Reading the interface of a minibinder for a thioesterase domain-containing protein

The target, a thioesterase domain-containing protein from Omphalotaceae: MAPSKSESDAGSTALTSTYTHSPINGNASNHVKKLLDDQVHIPSRKPEIPLFASSIMDKMVLTEVSISPNAEEPSRVEAKCVMEIVVFEDMMNLANTVHGGAIAYFIDFCSSLALVALDVTQHGDYSLSVSQAINVVFHSPAALGEKIRIINKSVTSGGRSATGRTEIWNLNHRRLVASGVHIKMLPSKAKTKL

The starting minibinder, 84 residues long: SDFRERFRAAKTAEEKLAVLKEKLDEYFANLGGNPSFIEFVLLRFFFFKALDEAKAKGIAISPEIKALAARVEAQHDKIMSKNQ

Folding the sequences together gives this model.
């Protein structure tokens, strides 16, 4: 199916066809889904630009991006994104279960993508924020070869701060592995050097 | 930043495209400096969103914007190719 479409059609088509993988579920626009999927498939695979946890990022799959009204205040929206990964050796601790640092990484990275989806959808602009706090509660383990689902939702997004929430579920045992909250802040403006 | 303020102030698709073009031109001029991947994909997102809005309103797309669109997609393909 090699398309012969002109460059003028490339705007919408390029965003939908350039690297479309398995369908990403949810009602977010294809533009938002691709924006998040690009960040999951980051060029950390390139040898000259190493990133933290690149081996884990390479194995994560974005499965859903949704924007829906908040149940308690329908005039406000929440963003949801879901990733899945099969536990592999790089995620393990010495007790042969998923390392708590990997869990914290998932909360850090994956909740941020839900906040990005909210920001680009609701505000029509972007801002790059930094982590202020990560709270993690560990509930049960996950073992090598088990599949986990990482469910991320925006909680609130204000002018200076945003909060996301993550739950991580073991799909083989149908049980909660971890939950957490990620608070992000816009950095202070770099001002004078005086 | 000055880009973010100007982008928020841009109201029409044409105004947004002009601000985004300026920032993308700066990105391409600085490729040797390892510019941010995250910034690039955000610029690409908003650029094509504004381009789609302009096309939907029947606004003629200049040859310069068409060339920039092709260049952005070629760069995106280069970054996202697997083996990298």
């Amino acid at each position: 199916m090699a398309p012969s479409k002109s460059e003028s059609d490339a705007g919408s088509t390029a965003l939908t066809s350039t690297y479309t993988h398995s369908p990403i579920n949810g009602n977010a626009s294809n533009h938002v889904k691709k924006l998040l999927d690009d960040q999951v498939h980051i060029p950390s695979r390139k040898p000259e630009i190493p990133l933290f946890a690149s081996s884990i990022m390479d194995k994560m799959v974005l499965t859903e991006v949704s924007i829906s009204p908040n149940a308690e205040e329908p005039s406000r929206v929440e963003a949801k994104c879901v990733m899945e990964i099969v536990v592999f050796e790089d995620m393990m601790n010495l007790a042969n279960t998923v390392h708590g640092g990997a869990i914290a990484y998932f909360i850090d990275f994956c909740s941020s993508l839900a906040l990005v989806a909210l920001d680009v959808t609701q505000h029509g602009d972007y801002s790059l924020s930094v982590s202020q706090a990560i709270n993690v509660v560990f509930h049960s383990p996950a073992a090598l070869g088990e599949k986990i689902r990482i469910i991320n939702k925006s909680v609130t997004s204000g002018g200076r701060s945003a909060t996301g929430r993550t739950e991580i579920w073991n799909l083989n045992h149908r049980r909660l592995v971890a939950s957490g909250v990620h608070i992000k802040m816009l950095p202070s403006k770099a001002k004078t050097k005086l | 930043s000055d880009f973010r303020e100007r982008f928020r102030a841009a109201k029409t698709a044409e105004e947004k495209l002009a601000v985004l073009k300026e920032k993308l031109d700066e990105y391409f001029a600085n490729l040797g400096g390892n510019p941010s991947f995250i910034e690039f994909v955000l610029l690409r997102f908003f650029f094509f969103k504004a381009l789609d809005e302009a096309k939907a309103k029947g606004i003629a797309i200049s040859p310069e914007i068409k060339a920039l669109a092709a260049r952005v997609e070629a760069q995106h393909d280069k970054i996202m190719s697997k083996n990298q």

The site on the target combines a helical stretch carrying H31, V32, L35, D38 and Q39, the loop from I42 to K46, and a segment from V120 to S127. The binder lays helix 3 across this surface, with helix 1 near target D125 and helix 4 near target D38. Every structure and binding outcome here is computed, and none has been tested by experiment. Each mutant is compared with the parent sequence, the best design up to that point.

(1) Q: In the model, does F46A/D52Y tighten or loosen the complex? A: It loosens it greatly. In the parent, binder F46 rests against target V120 and G124 to Y126, while binder D52 hydrogen-bonds to target S12 and H31. Alanine removes the ring, and tyrosine replaces a small acid with a bulky aromatic. The mutant has no reliable placement, and either change could be responsible.

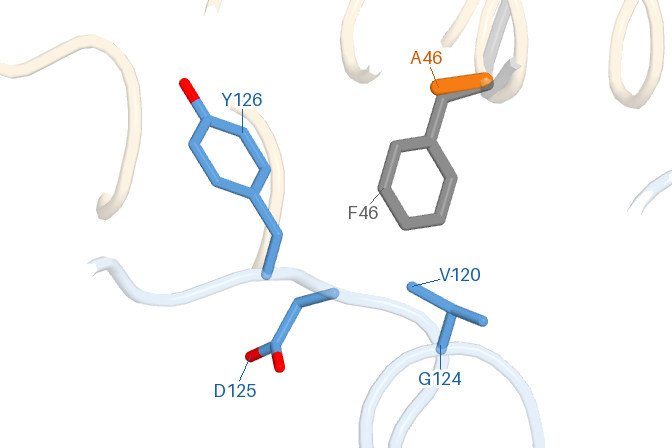
F46A on the parent's pose near target V120 and G124 to Y126, with the old side chain gray, the new one orange and target residues blue. Here and below, any dashes link polar atoms that lie close in one sampled model; the discussion ignores those that don't recur across predictions.

(2) Q: Is F37K/I38Q predicted to bind worse? A: Yes, far worse. Binder F37 lies against target D38 and I42, and binder I38 against target Q39. With both helix 3 positions made polar, no convincing complex emerges. Lysine may suit the nonpolar target I42 poorly, but its effect is not isolated.

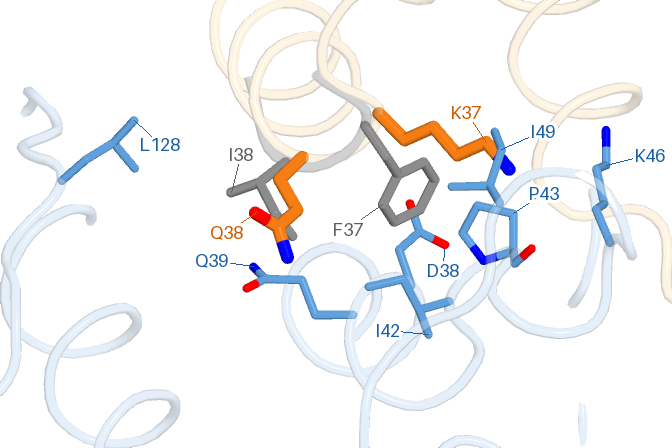
F37K/I38Q on the parent's pose, near target D38, Q39, I42 and K46.

(3) Q: Does K66H/H76N improve modelled binding? A: No, it is a large regression, with no dependable pose. On helix 4, binder K66 has no steady partner, whereas binder H76 touches and hydrogen-bonds to target D38. H76N is thus the likelier cause, perhaps because asparagine has less reach.

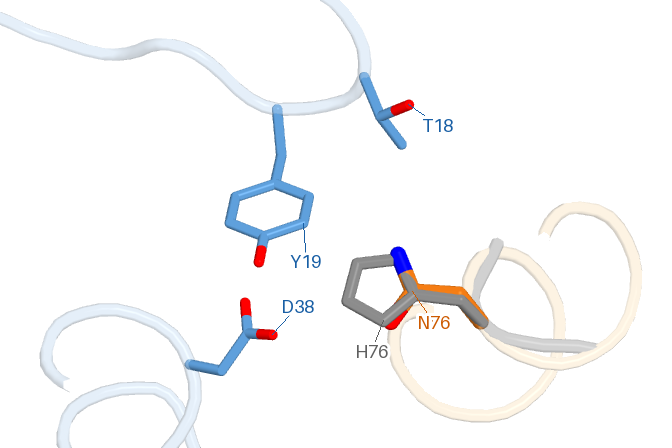
H76N on the parent's pose, near target T18, Y19 and D38.

(4) Q: Is F46I/D77L a poorer predicted binder than the parent sequence? A: Yes, much poorer, and its placement is uncertain. Binder D77 only grazes target T18, so suspicion falls on binder position 46. A short, branched isoleucine may not cover target V120 and G124 to Y126 as the ring does.

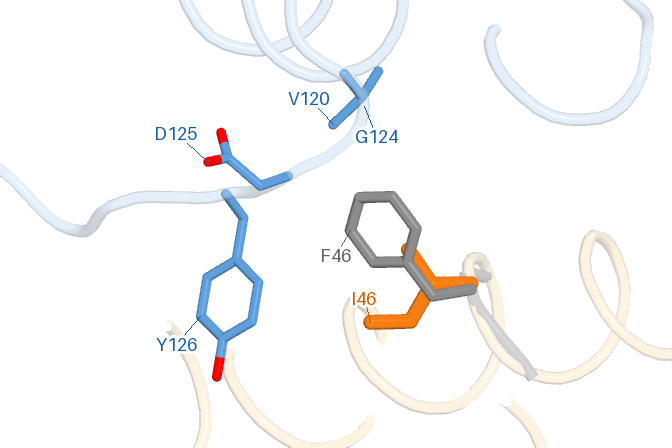
F46I on the parent's pose, near target V120 and G124 to Y126.

(5) Q: Does F46N/H76F tighten or loosen the computed complex? A: It loosens it severely, leaving no trustworthy pose. Asparagine gives up the aromatic surface facing target V120 and Y126, and phenylalanine cannot keep histidine's hydrogen bond to target D38. Either loss may matter.

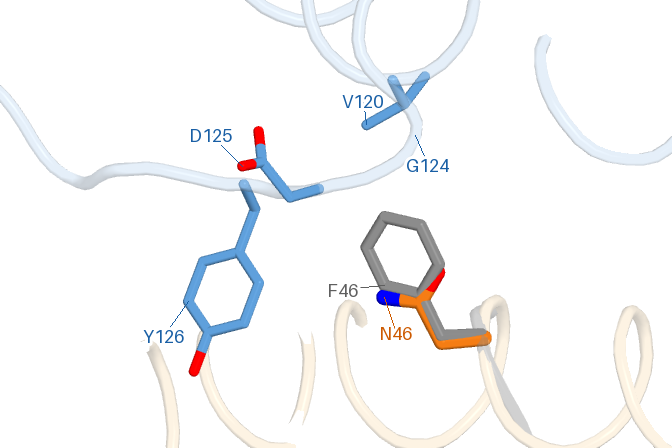
F46N on the parent's pose, near target V120 and G124 to Y126.

(6) Q: Is I38Q/K49Q expected to bind worse? A: No, far better, and it becomes the parent sequence. Where binder I38 pressed on target Q39, glutamine only brushes target Q39 and I42, and binder position 49 still skims target H31. The binder shifts, bringing its F37 against target K46, its M80 against target I42 and its K82 into a salt bridge with target D58, while its F48 leaves target L15. The gain may come from this repositioning, since the glutamines' own contacts explain little.

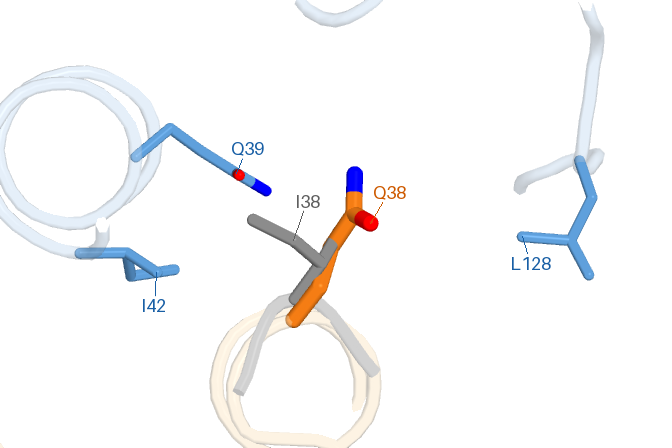
I38Q with target Q39, I42 and L128.

(7) Q: Does F37P/F46R improve predicted binding? A: Yes, and both changes are carried forward. Proline keeps the contacts with target I42 and K46, and sits near the start of helix 3, where helices generally tolerate it. Binder R46 trades aromatic packing for a hydrogen bond to the target G124 backbone and a salt bridge with target D125, which binder R8 gives up. The ring at 46 is therefore replaceable, apparently by a long polar side chain.

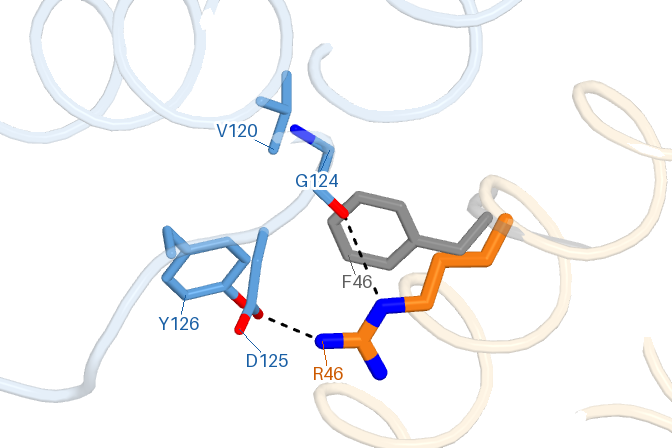
F46R with target V120, G124, D125 and Y126.

(8) Q: Is R44D/K55Q a poorer binder in the model? A: Yes, far poorer, with no reliable docking. Binder R44 forms a salt bridge with target D38, while binder K55 has no steady contact. Aspartate at 44 would set one acid beside another, so repulsion is a plausible cause.

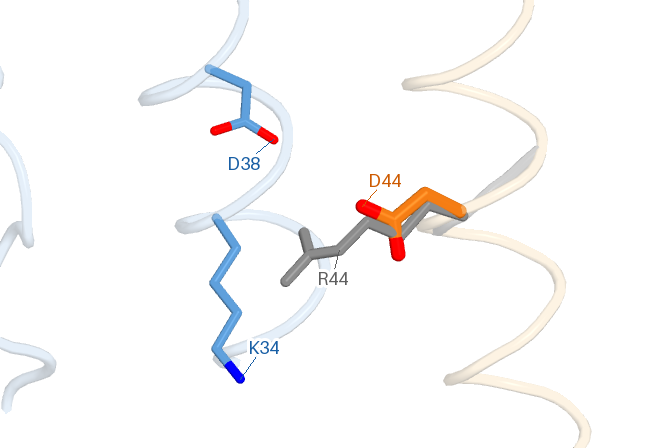
R44D on the parent's pose, near target K34 and D38.

(9) Q: Does F48Y/K82L tighten or loosen the modelled complex? A: It loosens it. Either ring at binder position 48 merely grazes target H31. Binder K82 lies against target R45, despite their like charges, and pairs with target D58; leucine holds neither contact. The pose shifts, and binder R46 loses its bond to target G124. The lost lysine seems the likelier cause.

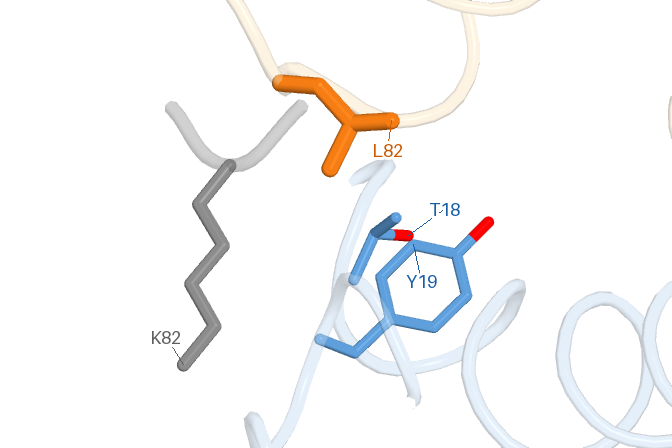
K82L, with the parent laid onto the mutant's pose, and target T18 and Y19.

(10) Q: Is R46Q/I79V predicted to bind worse? A: No, better, and it is the new parent sequence. Binder Q46 keeps the bond to the target G124 backbone without arginine's salt bridge, and binder R8 pairs with target D125 again. Binder position 79 moves from brushing target R45 to brushing target P43. In the shifted pose, binder F7 meets target G124 and binder N34 hydrogen-bonds to target R45, while binder R44 loses its bridge to target D38. This suggests that position 46 needs hydrogen-bonding reach more than charge.

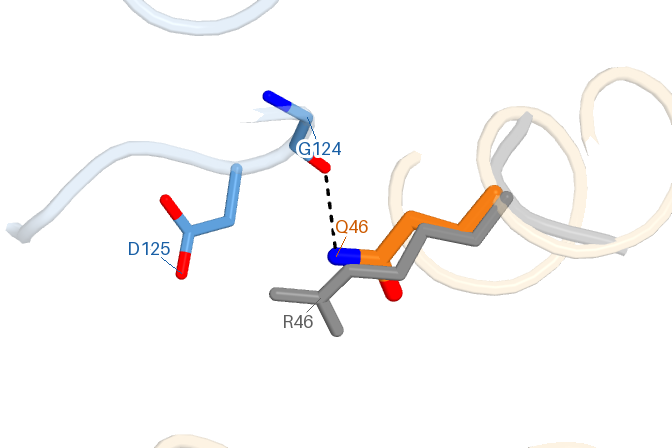
R46Q with target G124 and D125.

(11) Q: Does R4F/D52R improve computed binding? A: No, it is a major regression, without a credible pose. Binder R4 forms a salt bridge with target D125 and a hydrogen bond with target S127, neither of which phenylalanine can make. Binder D52 hydrogen-bonds to target H31, where a longer, oppositely charged arginine may fit badly.

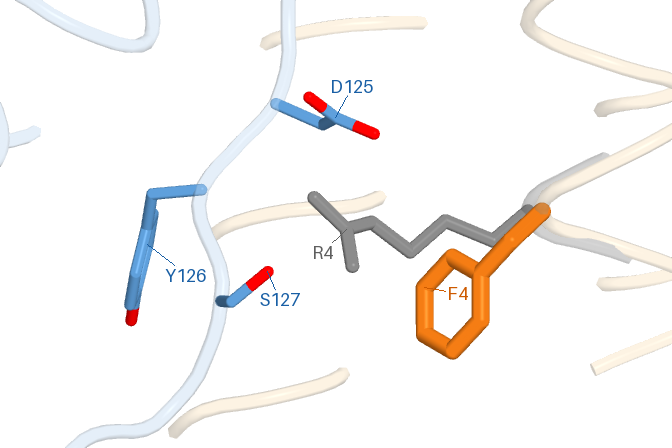
R4F on the parent's pose, near target D125, Y126 and S127.

(12) Q: Is Q38M/F45P a poorer predicted binder than the parent sequence? A: Yes, much poorer, and it cannot be placed reliably. Binder Q38 now rests on target I42, and binder F45 covers the largely nonpolar patch of target H31, V32, L35 and V120. Proline removes that ring and probably distorts the middle of helix 3, making it the stronger suspect.

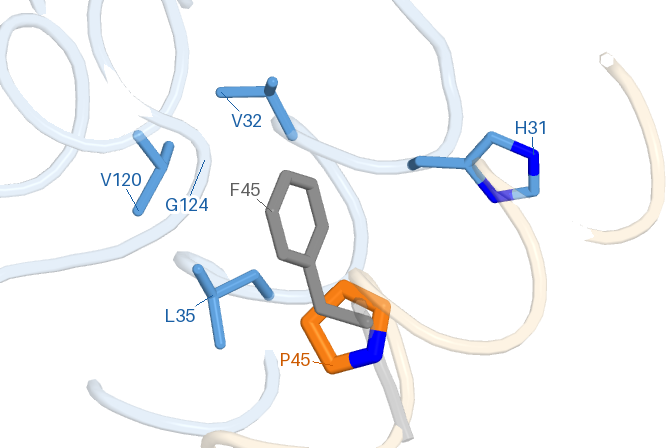
F45P on the parent's pose, near target H31, V32, L35 and V120.

(13) Q: In the model, does V41M/H76N tighten or loosen the complex? A: It loosens it greatly. Binder V41 sits against target L35, D38 and I42, and methionine exchanges L35 for target Q39. Binder N76 only skims target K34 and D38, without histidine's hydrogen bond. The pose shifts, and binder N34 lets go of target R45. Both mutants carrying H76N fare badly, which implicates that change without isolating it.

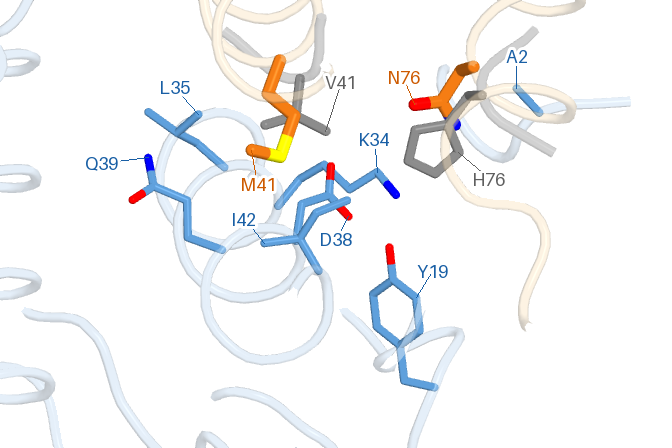
V41M/H76N with target K34, L35, D38, Q39 and I42.

(14) Q: Is Q46T/D52R expected to bind worse? A: Yes, far worse, with no dependable pose. Threonine is probably too short to keep binder Q46's bond to the target G124 backbone, and arginine again removes the acid bonded to target H31. Their shares of the loss cannot be separated.

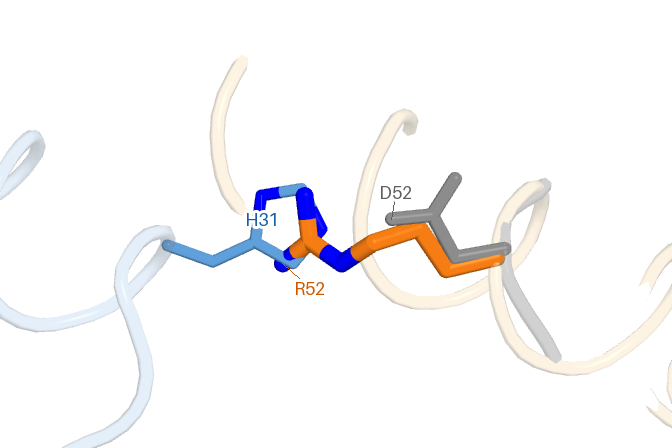
D52R on the parent's pose, near target H31.

(15) Q: Does N34G/P37Y improve modelled binding? A: No, it is a regression. Binder N34, in a loop, hydrogen-bonds with target R45, whereas glycine makes no steady contact. Binder P37 nestles against target I42, P43 and R45, while tyrosine meets target I42 and K46. The weaker hold on this target loop may explain the result, which comes even though binder R44 regains its bridge to target D38.

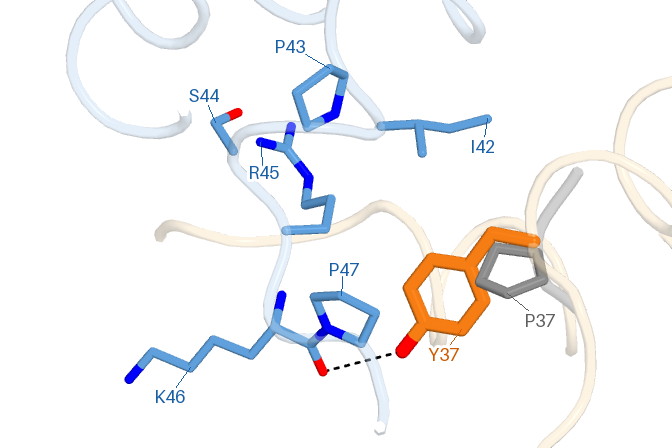
P37Y with the target residues from I42 to P47.

(16) Q: Is Q49E/Q75H a poorer predicted binder? A: No, a roughly equivalent one, so the parent sequence stays. Binder Q49 lightly touches target H31 and G124, and glutamate settles more closely against H31 with no evident benefit. Binder position 75 has no steady contact either way.

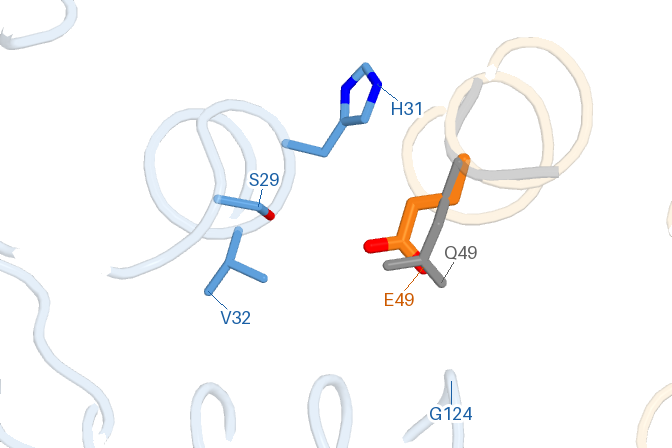
Q49E with target S29, H31, V32 and G124.

(17) Q: Does F7Y/Q49M tighten or loosen the computed complex? A: Neither; it is about the same, and the parent sequence is kept. Either ring at binder position 7 rests on target G124. Binder M49 lies closer against target H31 than glutamine does, but extra contact there again seems to add little.

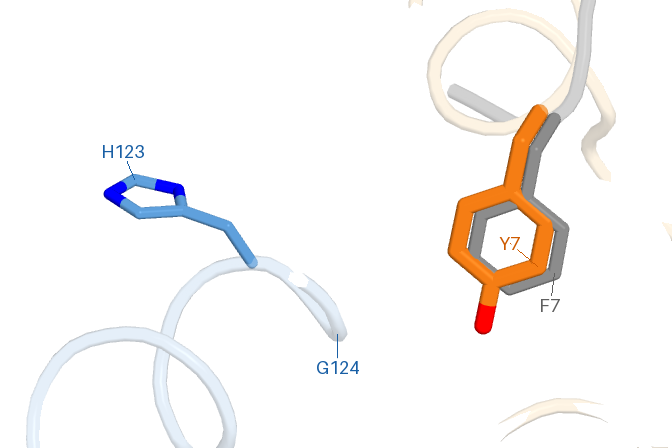
F7Y with target H123 and G124.

The best design overall is mutant 10, which differs from the start by F37P/I38Q/F46Q/K49Q/I79V. It is predicted to bind far better than the start, through a confidently modelled interface.

Its sequence: SDFRERFRAAKTAEEKLAVLKEKLDEYFANLGGNPSPQEFVLLRFQFFQALDEAKAKGIAISPEIKALAARVEAQHDKVMSKNQ

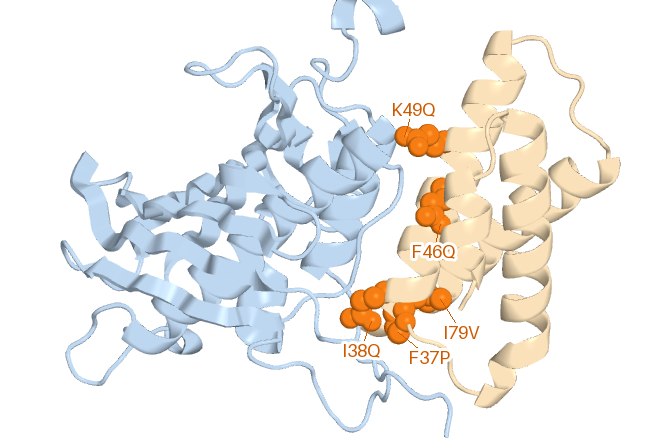
The whole final complex, with the target pale blue, the binder pale orange and the side chains that differ from the start as orange spheres.

The predictions favor a nonpolar center on binder helix 3: aromatic F45 over target H31, V32, L35 and V120, compact V41 against target L35 and I42, and L42 against target Y126. Along the target's H41 to R45 stretch, they favor proline at binder 37 and methionine at 80 for packing, and asparagines at 34 and 83 for hydrogen bonds. Glutamines at binder 38 and 49 bring the largest predicted gain as a pair, though 49 also accepts glutamate or methionine.

Around that center, the favored contacts are polar. Binder R4 and R8 pair with target D125, a long donor such as binder Q46 reaches the target G124 backbone, binder D52 bonds to target H31, and binder H76 to target D38.

On the binder, the predictions argue against short side chains at 46, an acid at 44, proline at 45, bulky replacements at 52, and giving up R4, N34, H76 or K82. Because every mutant carries two changes, each preference at a single position remains an inference.